Ranking edits to a minibinder against an SRPBCC family protein

The target is an SRPBCC family protein from Chloroflexota.

Target sequence: MSMVKTMKTRQSVVINLSAEEIFAYMSDLENLVDWSGATIAVRKISPGALHVGATLRNTMRFLGRWMDITFEIVEYEPGRCLTIKSLSGATPCLFCYQFEPTGDGGTNVSLETVINLTGRILGLADSVVTNIVRRQIKHDLLTLKDMLEASAVSSRVVTDPERSEG

Starting binder sequence: MDGYVKEANMTPEEAREADRILLAQLRAADEMLSKELAAVKASGKDPELADILTGALAMIRHAIYYLTQ

A model of the two together, with the target as the first chain:
Amino acid sequence: MSMVKTMKTRQSVVINLSAEEIFAYMSDLENLVDWSGATIAVRKISPGALHVGATLRNTMRFLGRWMDITFEIVEYEPGRCLTIKSLSGATPCLFCYQFEPTGDGGTNVSLETVINLTGRILGLADSVVTNIVRRQIKHDLLTLKDMLEASAVSSRVVTDPERSEG
Amino acid sequence: MDGYVKEANMTPEEAREADRILLAQLRAADEMLSKELAAVKASGKDPELADILTGALAMIRHAIYYLTQ
């Protein structure tokens, strides 16, 4: 009965940092464990700076299930876009991030997610799985926003946030 | 209503209908998995499946909460 179904969704948040700052954080792939709720562990396989063709191994947990997925960078344009695509098997997926300045120092960070489902997960309707995926991603983007904005404030005023000298 | 949902092109009425259908599906999923979890726990024989079902239910219930704020 089950067939491969393609799930596509697009979500965005505005983060009050520059595209370059956000991209630098996100391109350090070990940081995924801090903001992506489904990501349990990340290991970069390719040495050195990220590039198209670089690979990483993610241990993920979603809907209670554990998965190990190898990803490849398939688009890499610092400050503009970052796309990772699964190389293996059971749940083909693609995550396309785009970074668009808002004109006031912030950035609109968009994620397009494409996931190919084989069969029904736990007997769940595909629309249920899609909504849960969308919700997890929205929560992740909001976590990313909160972390980066809190970290940037700390970096800019680490010595004394109440010291108004200007 | 299964598969890709392109929210940017929906009218407000189509979006409300899609949400109503999704909520019904989420509630049916909650009922189905809750019954399965209870049976698995009662058997005591598959703690890994019980953990999977518990994690899945948590995510489903969070989605229901979001849709019913």
């Amino acid at each position: 009965m089950s067939m491969v179904k393609t799930m596509k969704t697009r979500q965005s948040v505005v983060i009050n940092l520059s595209a370059e700052e956000i991209f630098a954080y996100m391109s350090d792939l070990e940081n995924l464990v801090d903001w992506s709720g489904a990501t349990i562990a990340v290991r970069k396989i390719s040495p050195g700076a990220l590039h198209v063709g670089a690979t990483l191994r993610n241990t993920m947990r979603f809907l209670g299930r554990w998965m190990d997925i190898t990803f490849e960078i398939v688009e890499y344009e610092p400050g503009r876009c970052l796309t990772i695509k699964s190389l293996s098997g059971a749940t083909p997926c693609l995550f396309c991030y785009q970074f668009e300045p808002t004109g006031d120092g912030g950035t609109n960070v968009s994620l397009e997610t494409v996931i190919n489902l084989t069969g029904r997960i736990l007997g769940l309707a595909d629309s249920v799985v899609t909504n849960i995926v969308r919700r997890q991603i929205k929560h992740d983007l909001l976590t990313l926003k909160d972390m980066l904005e809190a970290s940037a404030v700390s970096s800019r005023v680490v010595t004394d946030p109440e010291r108004s000298e200007g | 209503m299964d598969g890709y949902v392109k929210e940017a092109n929906m009218t407000p009425e189509e979006a409300r209908e899609a949400d109503r259908i999704l909520l019904a599906q989420l509630r049916a999923a909650d009922e189905m998995l809750s019954k399965e979890l209870a049976a698995v726990k009662a058997s005591g024989k598959d703690p890994e499946l019980a953990d999977i079902l518990t994690g899945a239910l948590a995510m489903i219930r969070h989605a229901i909460y979001y849709l019913t704020q």

None of these binders has been made or tested, and all structures and binding effects are computed predictions.

What happens when L26R puts a positive charge in the binder's first helix?

Result: The candidate ranks far worse than the starting design, which remains the current lead. Leu26 only grazes target Val128 and Asn131, yet with arginine the binder cannot be placed reliably. A long, charged side chain probably fits poorly beside this partly nonpolar stretch of target helix.

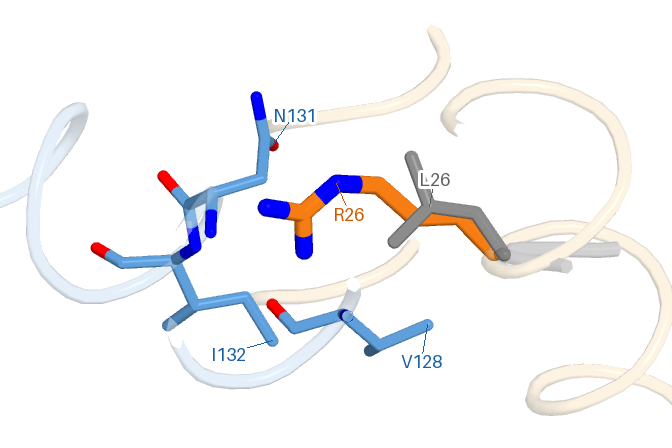
L26R overlaid on the earlier pose, with the old side chain in gray, the new in orange, and target Val128, Asn131 and Ile132 in blue. These views use one predicted model apiece and draw its polar contacts as dashes; the text follows the consensus of the predictions, so the two can differ.

How does A29F, an aromatic ring one turn further along that helix, fare?

Result: It is predicted to be strongly deleterious and is dropped. Ala29 lightly brushes target Leu124 and Val128, while the phenylalanine version has no dependable docked position. The space around the alanine may be too small for a ring.

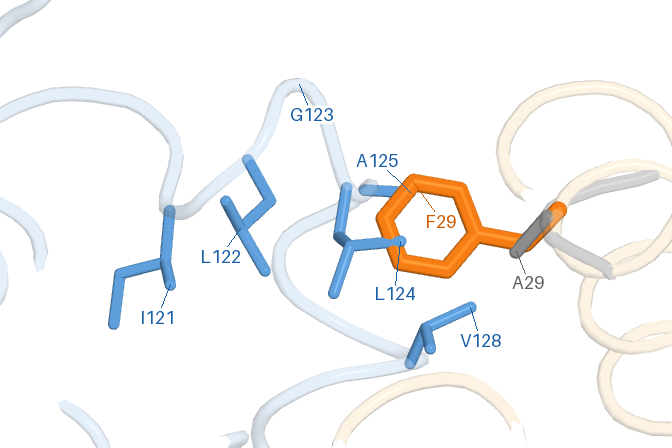
A29F overlaid on the earlier pose, near target Leu122, Leu124 and Val128.

What does reversing a charge on the binder's strand with K6D do?

Result: This candidate ranks better and becomes the current lead. Lys6 has no lasting contact, whereas Asp6 rests against target Arg10. The binder shifts, and its Val5 backbone gains hydrogen bonds with target Lys8, Thr9 and Arg10, although its Gln25 loses one to target Ser127. Removing a like charge near the arginine plausibly lets the two strands pair.

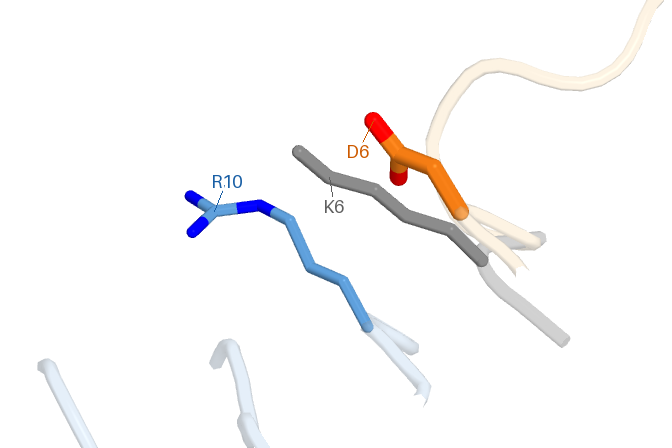
K6D beside target Arg10, with the old binder overlaid on the new pose.

What follows from Y4E, which trades a ring for an acid on the same strand?

Result: The design ranks worse, so Tyr4 stays. The tyrosine lies against target Lys8, Thr9 and Arg10, but glutamate hardly reaches Lys8. Binder Val5 loses its backbone hydrogen bonds, and gains along the first helix do not compensate. An opposite charge alone seems insufficient to hold the strands together.

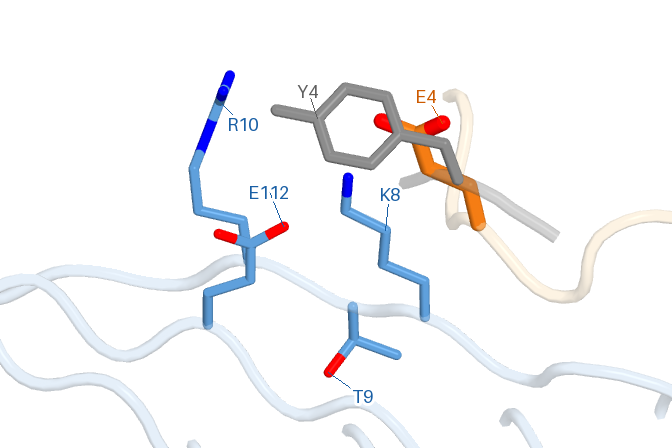
Y4E with target Lys8, Thr9, Arg10 and Glu112.

How does the first helix respond to Q25M, a switch from an amide to a nonpolar chain?

Result: The prediction is strongly deleterious, and the edit is set aside. In the current lead, Gln25 touches target Val128 and hydrogen bonds to target Asn131. Methionine cannot replace that bond, which may be why no reliable complex emerges.

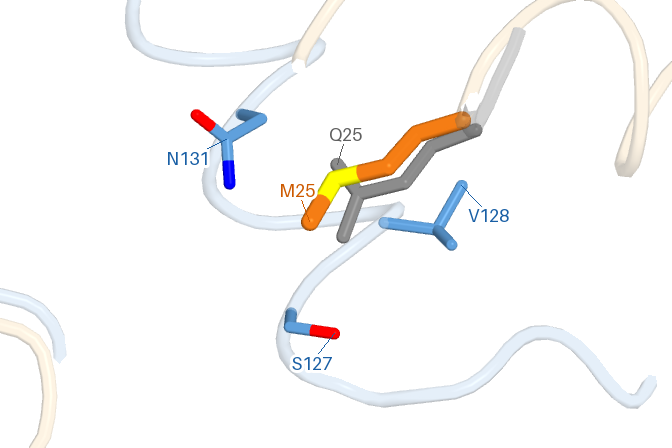
Q25M with target Ser127, Val128 and Asn131.

What about the opposite exchange, M59Q, in the binder's second helix?

Result: It is predicted to be beneficial and joins K6D in the current lead. Met59 contacts target Phe62, Leu63, Ile132 and Gln136. Gln59 keeps the first two and adds a hydrogen bond to the backbone of target Leu63, while binder Tyr66 loses touch with target His139. Glutamine may fit this loop edge more comfortably, though the contacts do not establish that the new bond is the cause.

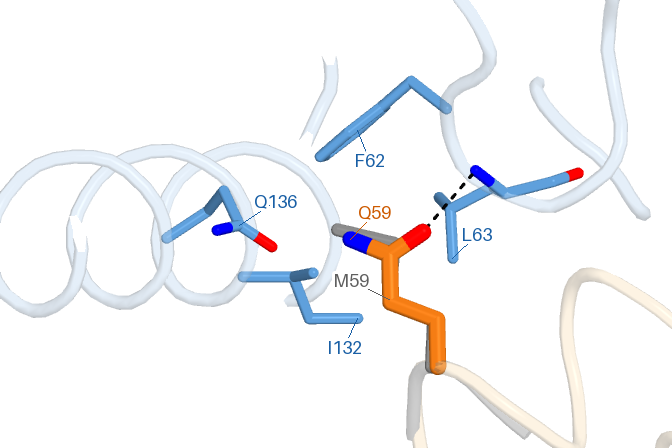
M59Q with target Phe62, Leu63, Ile132 and Gln136.

Where does E7H, in the loop after the binder's strand, rank?

Result: It ranks far worse, and Glu7 is retained. Glutamate pairs its backbone with target Arg10, hydrogen bonds to target Gln11 and forms a salt bridge with target Arg134. Histidine holds none of these. The binder moves, its Val5 loses strand bonds, and its Tyr4 ends up by target Thr130 and Arg134. The ring may be hard to accommodate where the paired strands end.

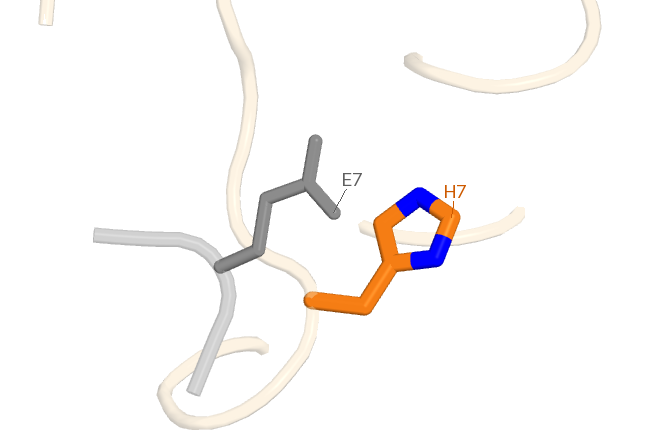
E7H, with the old binder overlaid on the new pose and no target residue close enough to draw.

What comes of L67W, a larger side chain near the end of the second helix?

Result: This edit is predicted to be strongly deleterious and is not kept. Both leucine and tryptophan lean on target Arg135, and binder Ile60 even gains a contact with target Ile132. The contacts do not explain the drop.

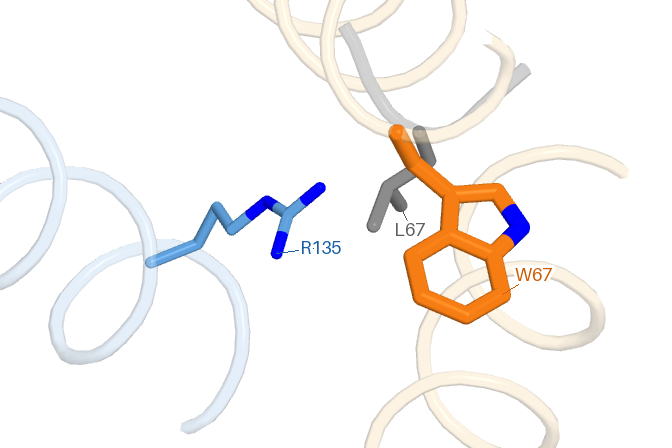
L67W beside target Arg135.

How does V5R, which adds a positive charge to the binder's strand, compare?

Result: The candidate ranks far worse, leaving the current lead in place. Val5 bonds through its backbone to the target strand and also rests against target Arg134. Arg5 merely skims target Arg10, and the shifted binder loses strand contacts at Tyr4 and Asp6. Repulsion from the target's arginines and the loss of a good strand former are both plausible causes.

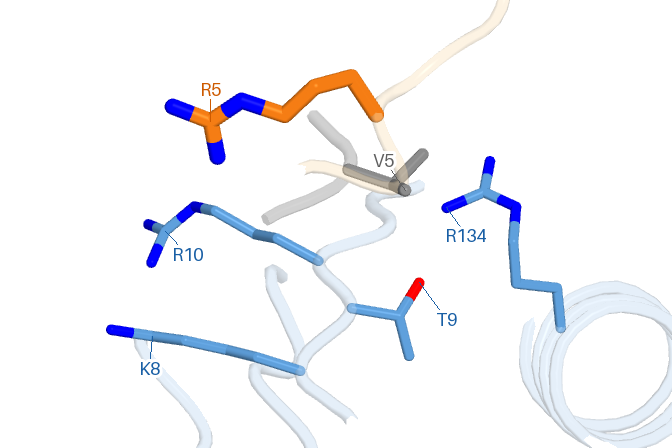
V5R with target Lys8, Thr9, Arg10 and Arg134.

What is the effect of D6P at the neighboring strand position?

Result: Proline is predicted to be strongly deleterious, so Asp6 stays. The aspartate forms a salt bridge with target Arg10, while the proline candidate cannot be docked with confidence. Proline removes the charge and restricts the backbone, and either change could upset strand pairing.

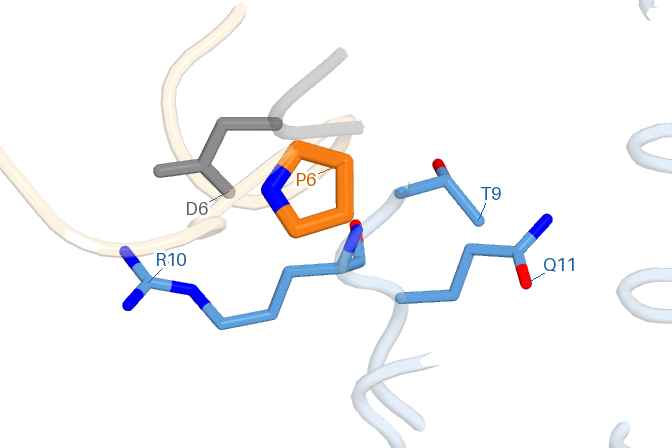
D6P overlaid on the earlier pose, near target Thr9, Arg10 and Gln11.

What if Y4L replaces the strand's aromatic residue with an aliphatic one?

Result: The design ranks far worse and is discarded. Tyr4 lies against target Lys8 and Thr9 and hydrogen bonds to target Arg10, but Leu4 finds no steady partner. The binder shifts, gaining helix contacts while losing strand bonds at Val5. Leucine may support an extended backbone less well than tyrosine.

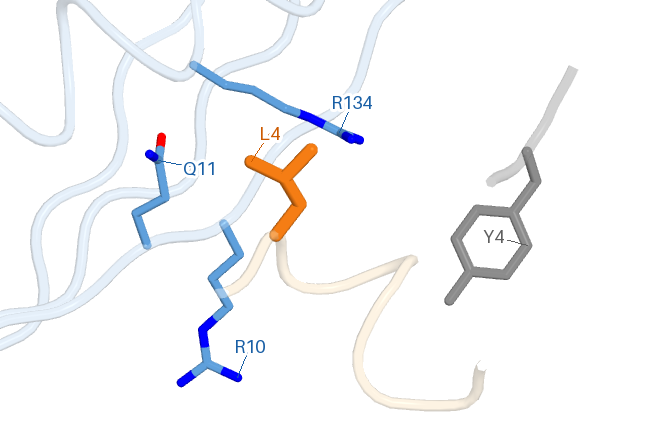
Y4L with target Arg10, Gln11 and Arg134, the old binder overlaid on the new pose.

How does lengthening a side chain in the second helix with A63M turn out?

Result: It ranks better, making K6D/M59Q/A63M the current lead. Binder Ala63 has no consistent contact, whereas Met63 reaches target Ile132 and Arg135. Binder Gln59 also gains a hydrogen bond to target Gln136, and binder Tyr66 meets target His139 again. Flexible methionine probably fills a gap between the helices, covering the isoleucine and the arginine's carbon chain.

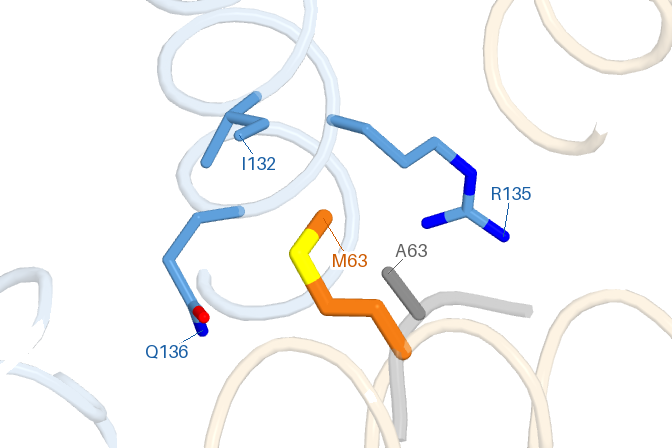
A63M with target Ile132, Arg135 and Gln136.

What changes when Q59L makes position 59 of that helix nonpolar?

Result: The edit is predicted to be neutral, and Gln59 stays. Leucine still sits against target Phe62 and Leu63 but gives up both of glutamine's hydrogen bonds, and binder Tyr66 loses contact with target Arg135. This suggests that fit against those two nonpolar residues matters more than hydrogen bonding here.

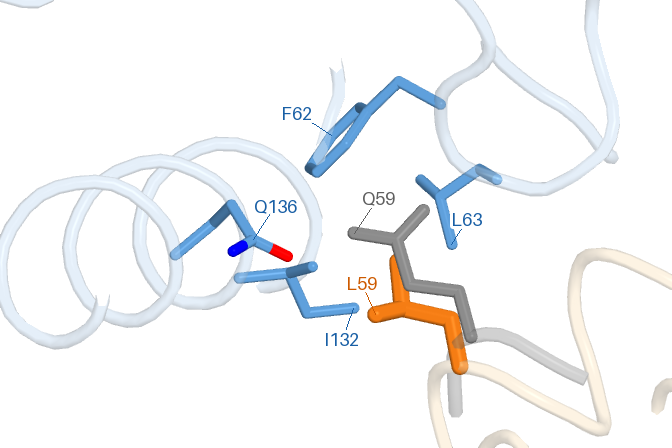
Q59L with target Phe62, Leu63, Ile132 and Gln136.

How does the binder fare when E7G removes a side chain from the loop after its strand?

Result: It ranks about the same, so the current lead is unchanged. Glycine keeps the backbone bond with target Arg10 but loses glutamate's contacts with target Gln11 and Arg134. Binder Asp6 also parts from target Arg10, and binder Asp51 from target Arg61. Set beside histidine, this implies that position 7 needs its backbone pairing more than its salt bridge.

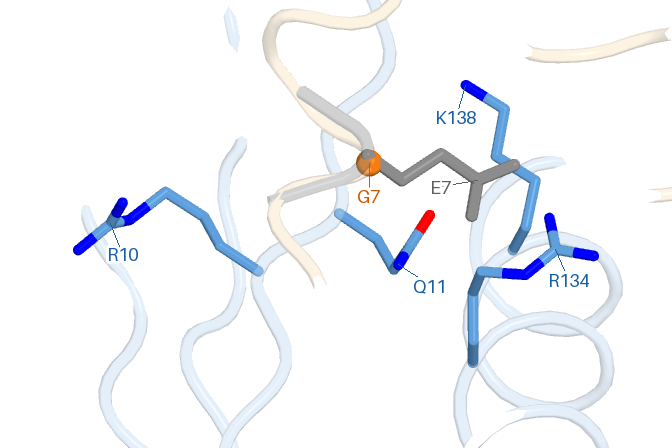
E7G with target Arg10, Gln11, Arg134 and Lys138.

What does Q59E, from amide to acid in the second helix, bring?

Result: The predicted effect is neutral, and the edit is not carried forward. Glutamate keeps the packing against target Phe62 and Leu63, bonds to the backbone of target Leu63 and Gly64, and forms a salt bridge with target Arg61. Binder Asp51 loses its own bonds to that arginine, so one charge pair may simply replace another.

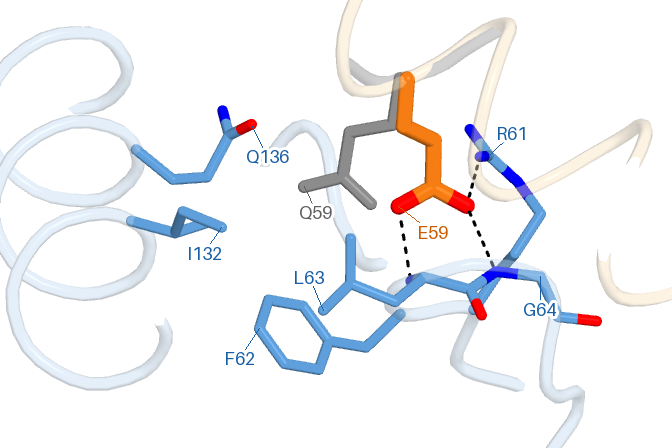
Q59E with target Arg61, Phe62, Leu63 and Gly64.

Where does Y66Q, late in the second helix, leave the design?

Result: It ranks roughly level with the current lead, which keeps Tyr66. The ring lies against target Arg135 and His139, whereas glutamine hydrogen bonds to the histidine. A polar bond seems able to stand in for the packing at this spot.

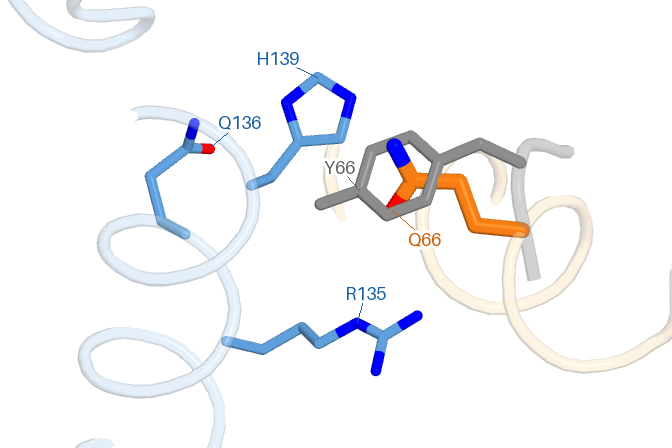
Y66Q with target Arg135, Gln136 and His139.

What happens when G3I adds a branched side chain early in the binder's strand?

Result: This is predicted to be neutral, so Gly3 remains. Isoleucine preserves glycine's backbone bonds with target Thr6 and Lys8 and adds contacts with target Val4, Asp126 and Thr130. Binder Met1 also pairs with target Met3 and Lys5, while binder Asp51 loses a hydrogen bond to target Arg61. Added contact need not improve the ranking.

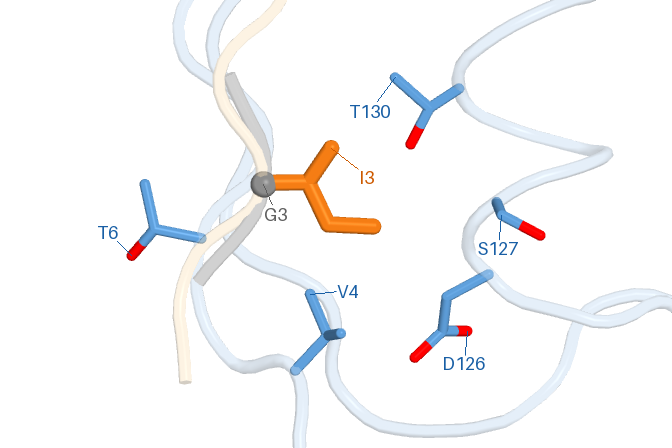
G3I with target Val4, Thr6, Asp126 and Thr130.

And how does G3W, a large ring at the same position, compare?

Result: The ranking hardly moves, and the edit is left out. Tryptophan keeps the same backbone pairing and reaches target Asp126, Ser127 and Thr130, while binder Asp51 again loses its hydrogen bond. Covering these polar target residues probably offers little hydrophobic reward.

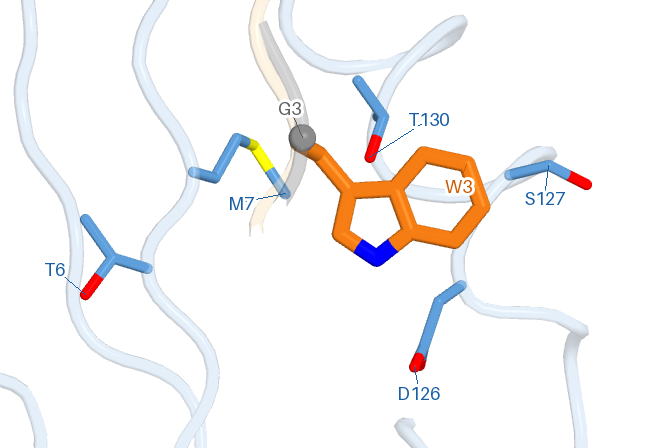
G3W with target Thr6, Asp126, Ser127 and Thr130.

What does Y4I, a beta-branched residue in the binder's strand, do?

Result: It is predicted to be neutral, and Tyr4 is kept. Both residues rest against target Lys8. Isoleucine and tyrosine generally favor strands more than leucine or glutamate, which could explain the pattern here, although those two edits were made on earlier leads.

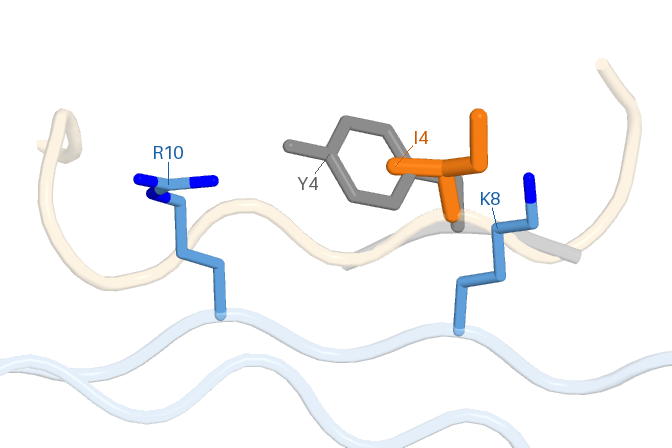
Y4I with target Lys8 and Arg10.

The best design overall is K6D/M59Q/A63M, which ranks far better than the start and has a confidently predicted interface.

Final binder sequence: MDGYVDEANMTPEEAREADRILLAQLRAADEMLSKELAAVKASGKDPELADILTGALAQIRHMIYYLTQ

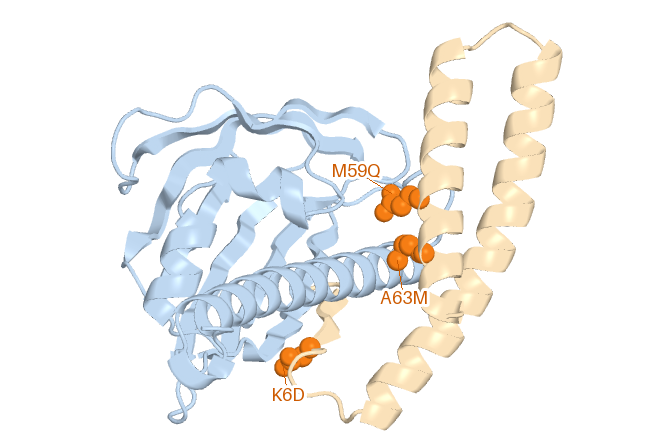
The final complex, with the target in pale blue, the binder in pale orange and the K6D/M59Q/A63M side chains as orange spheres.

Against this target, the predictions favor a binder whose residues 3 to 8 pair, backbone to backbone, with target Thr6, Lys8 and Arg10. That segment does best with strand formers, tyrosine or isoleucine at 4 and valine at 5, and with aspartate at 6 facing target Arg10. Position 3 accepts small or large side chains, and position 7 accepts glutamate or glycine. Glutamate or leucine at 4, arginine at 5, proline at 6 and histidine at 7 are disfavored, apparently because they disturb the pairing.

In the binder's first helix, the predictions favor keeping Gln25 for its hydrogen bond to target Asn131, nonpolar Leu26 against target Ile132, and a small alanine at 29. Methionine, arginine and phenylalanine, respectively, are the residues to avoid there. Binder Leu22, Met32 and Leu33 add packing, and Asp19 forms salt bridges with target Arg134 and Arg135, though no candidate varies these four.

In the second helix, the favored arrangement is methionine at 63 reaching target Ile132 and Arg135, glutamine, glutamate or leucine at 59 against target Phe62 and Leu63, and tyrosine or glutamine at 66 beside target His139. At binder position 67, leucine is strongly preferred to tryptophan.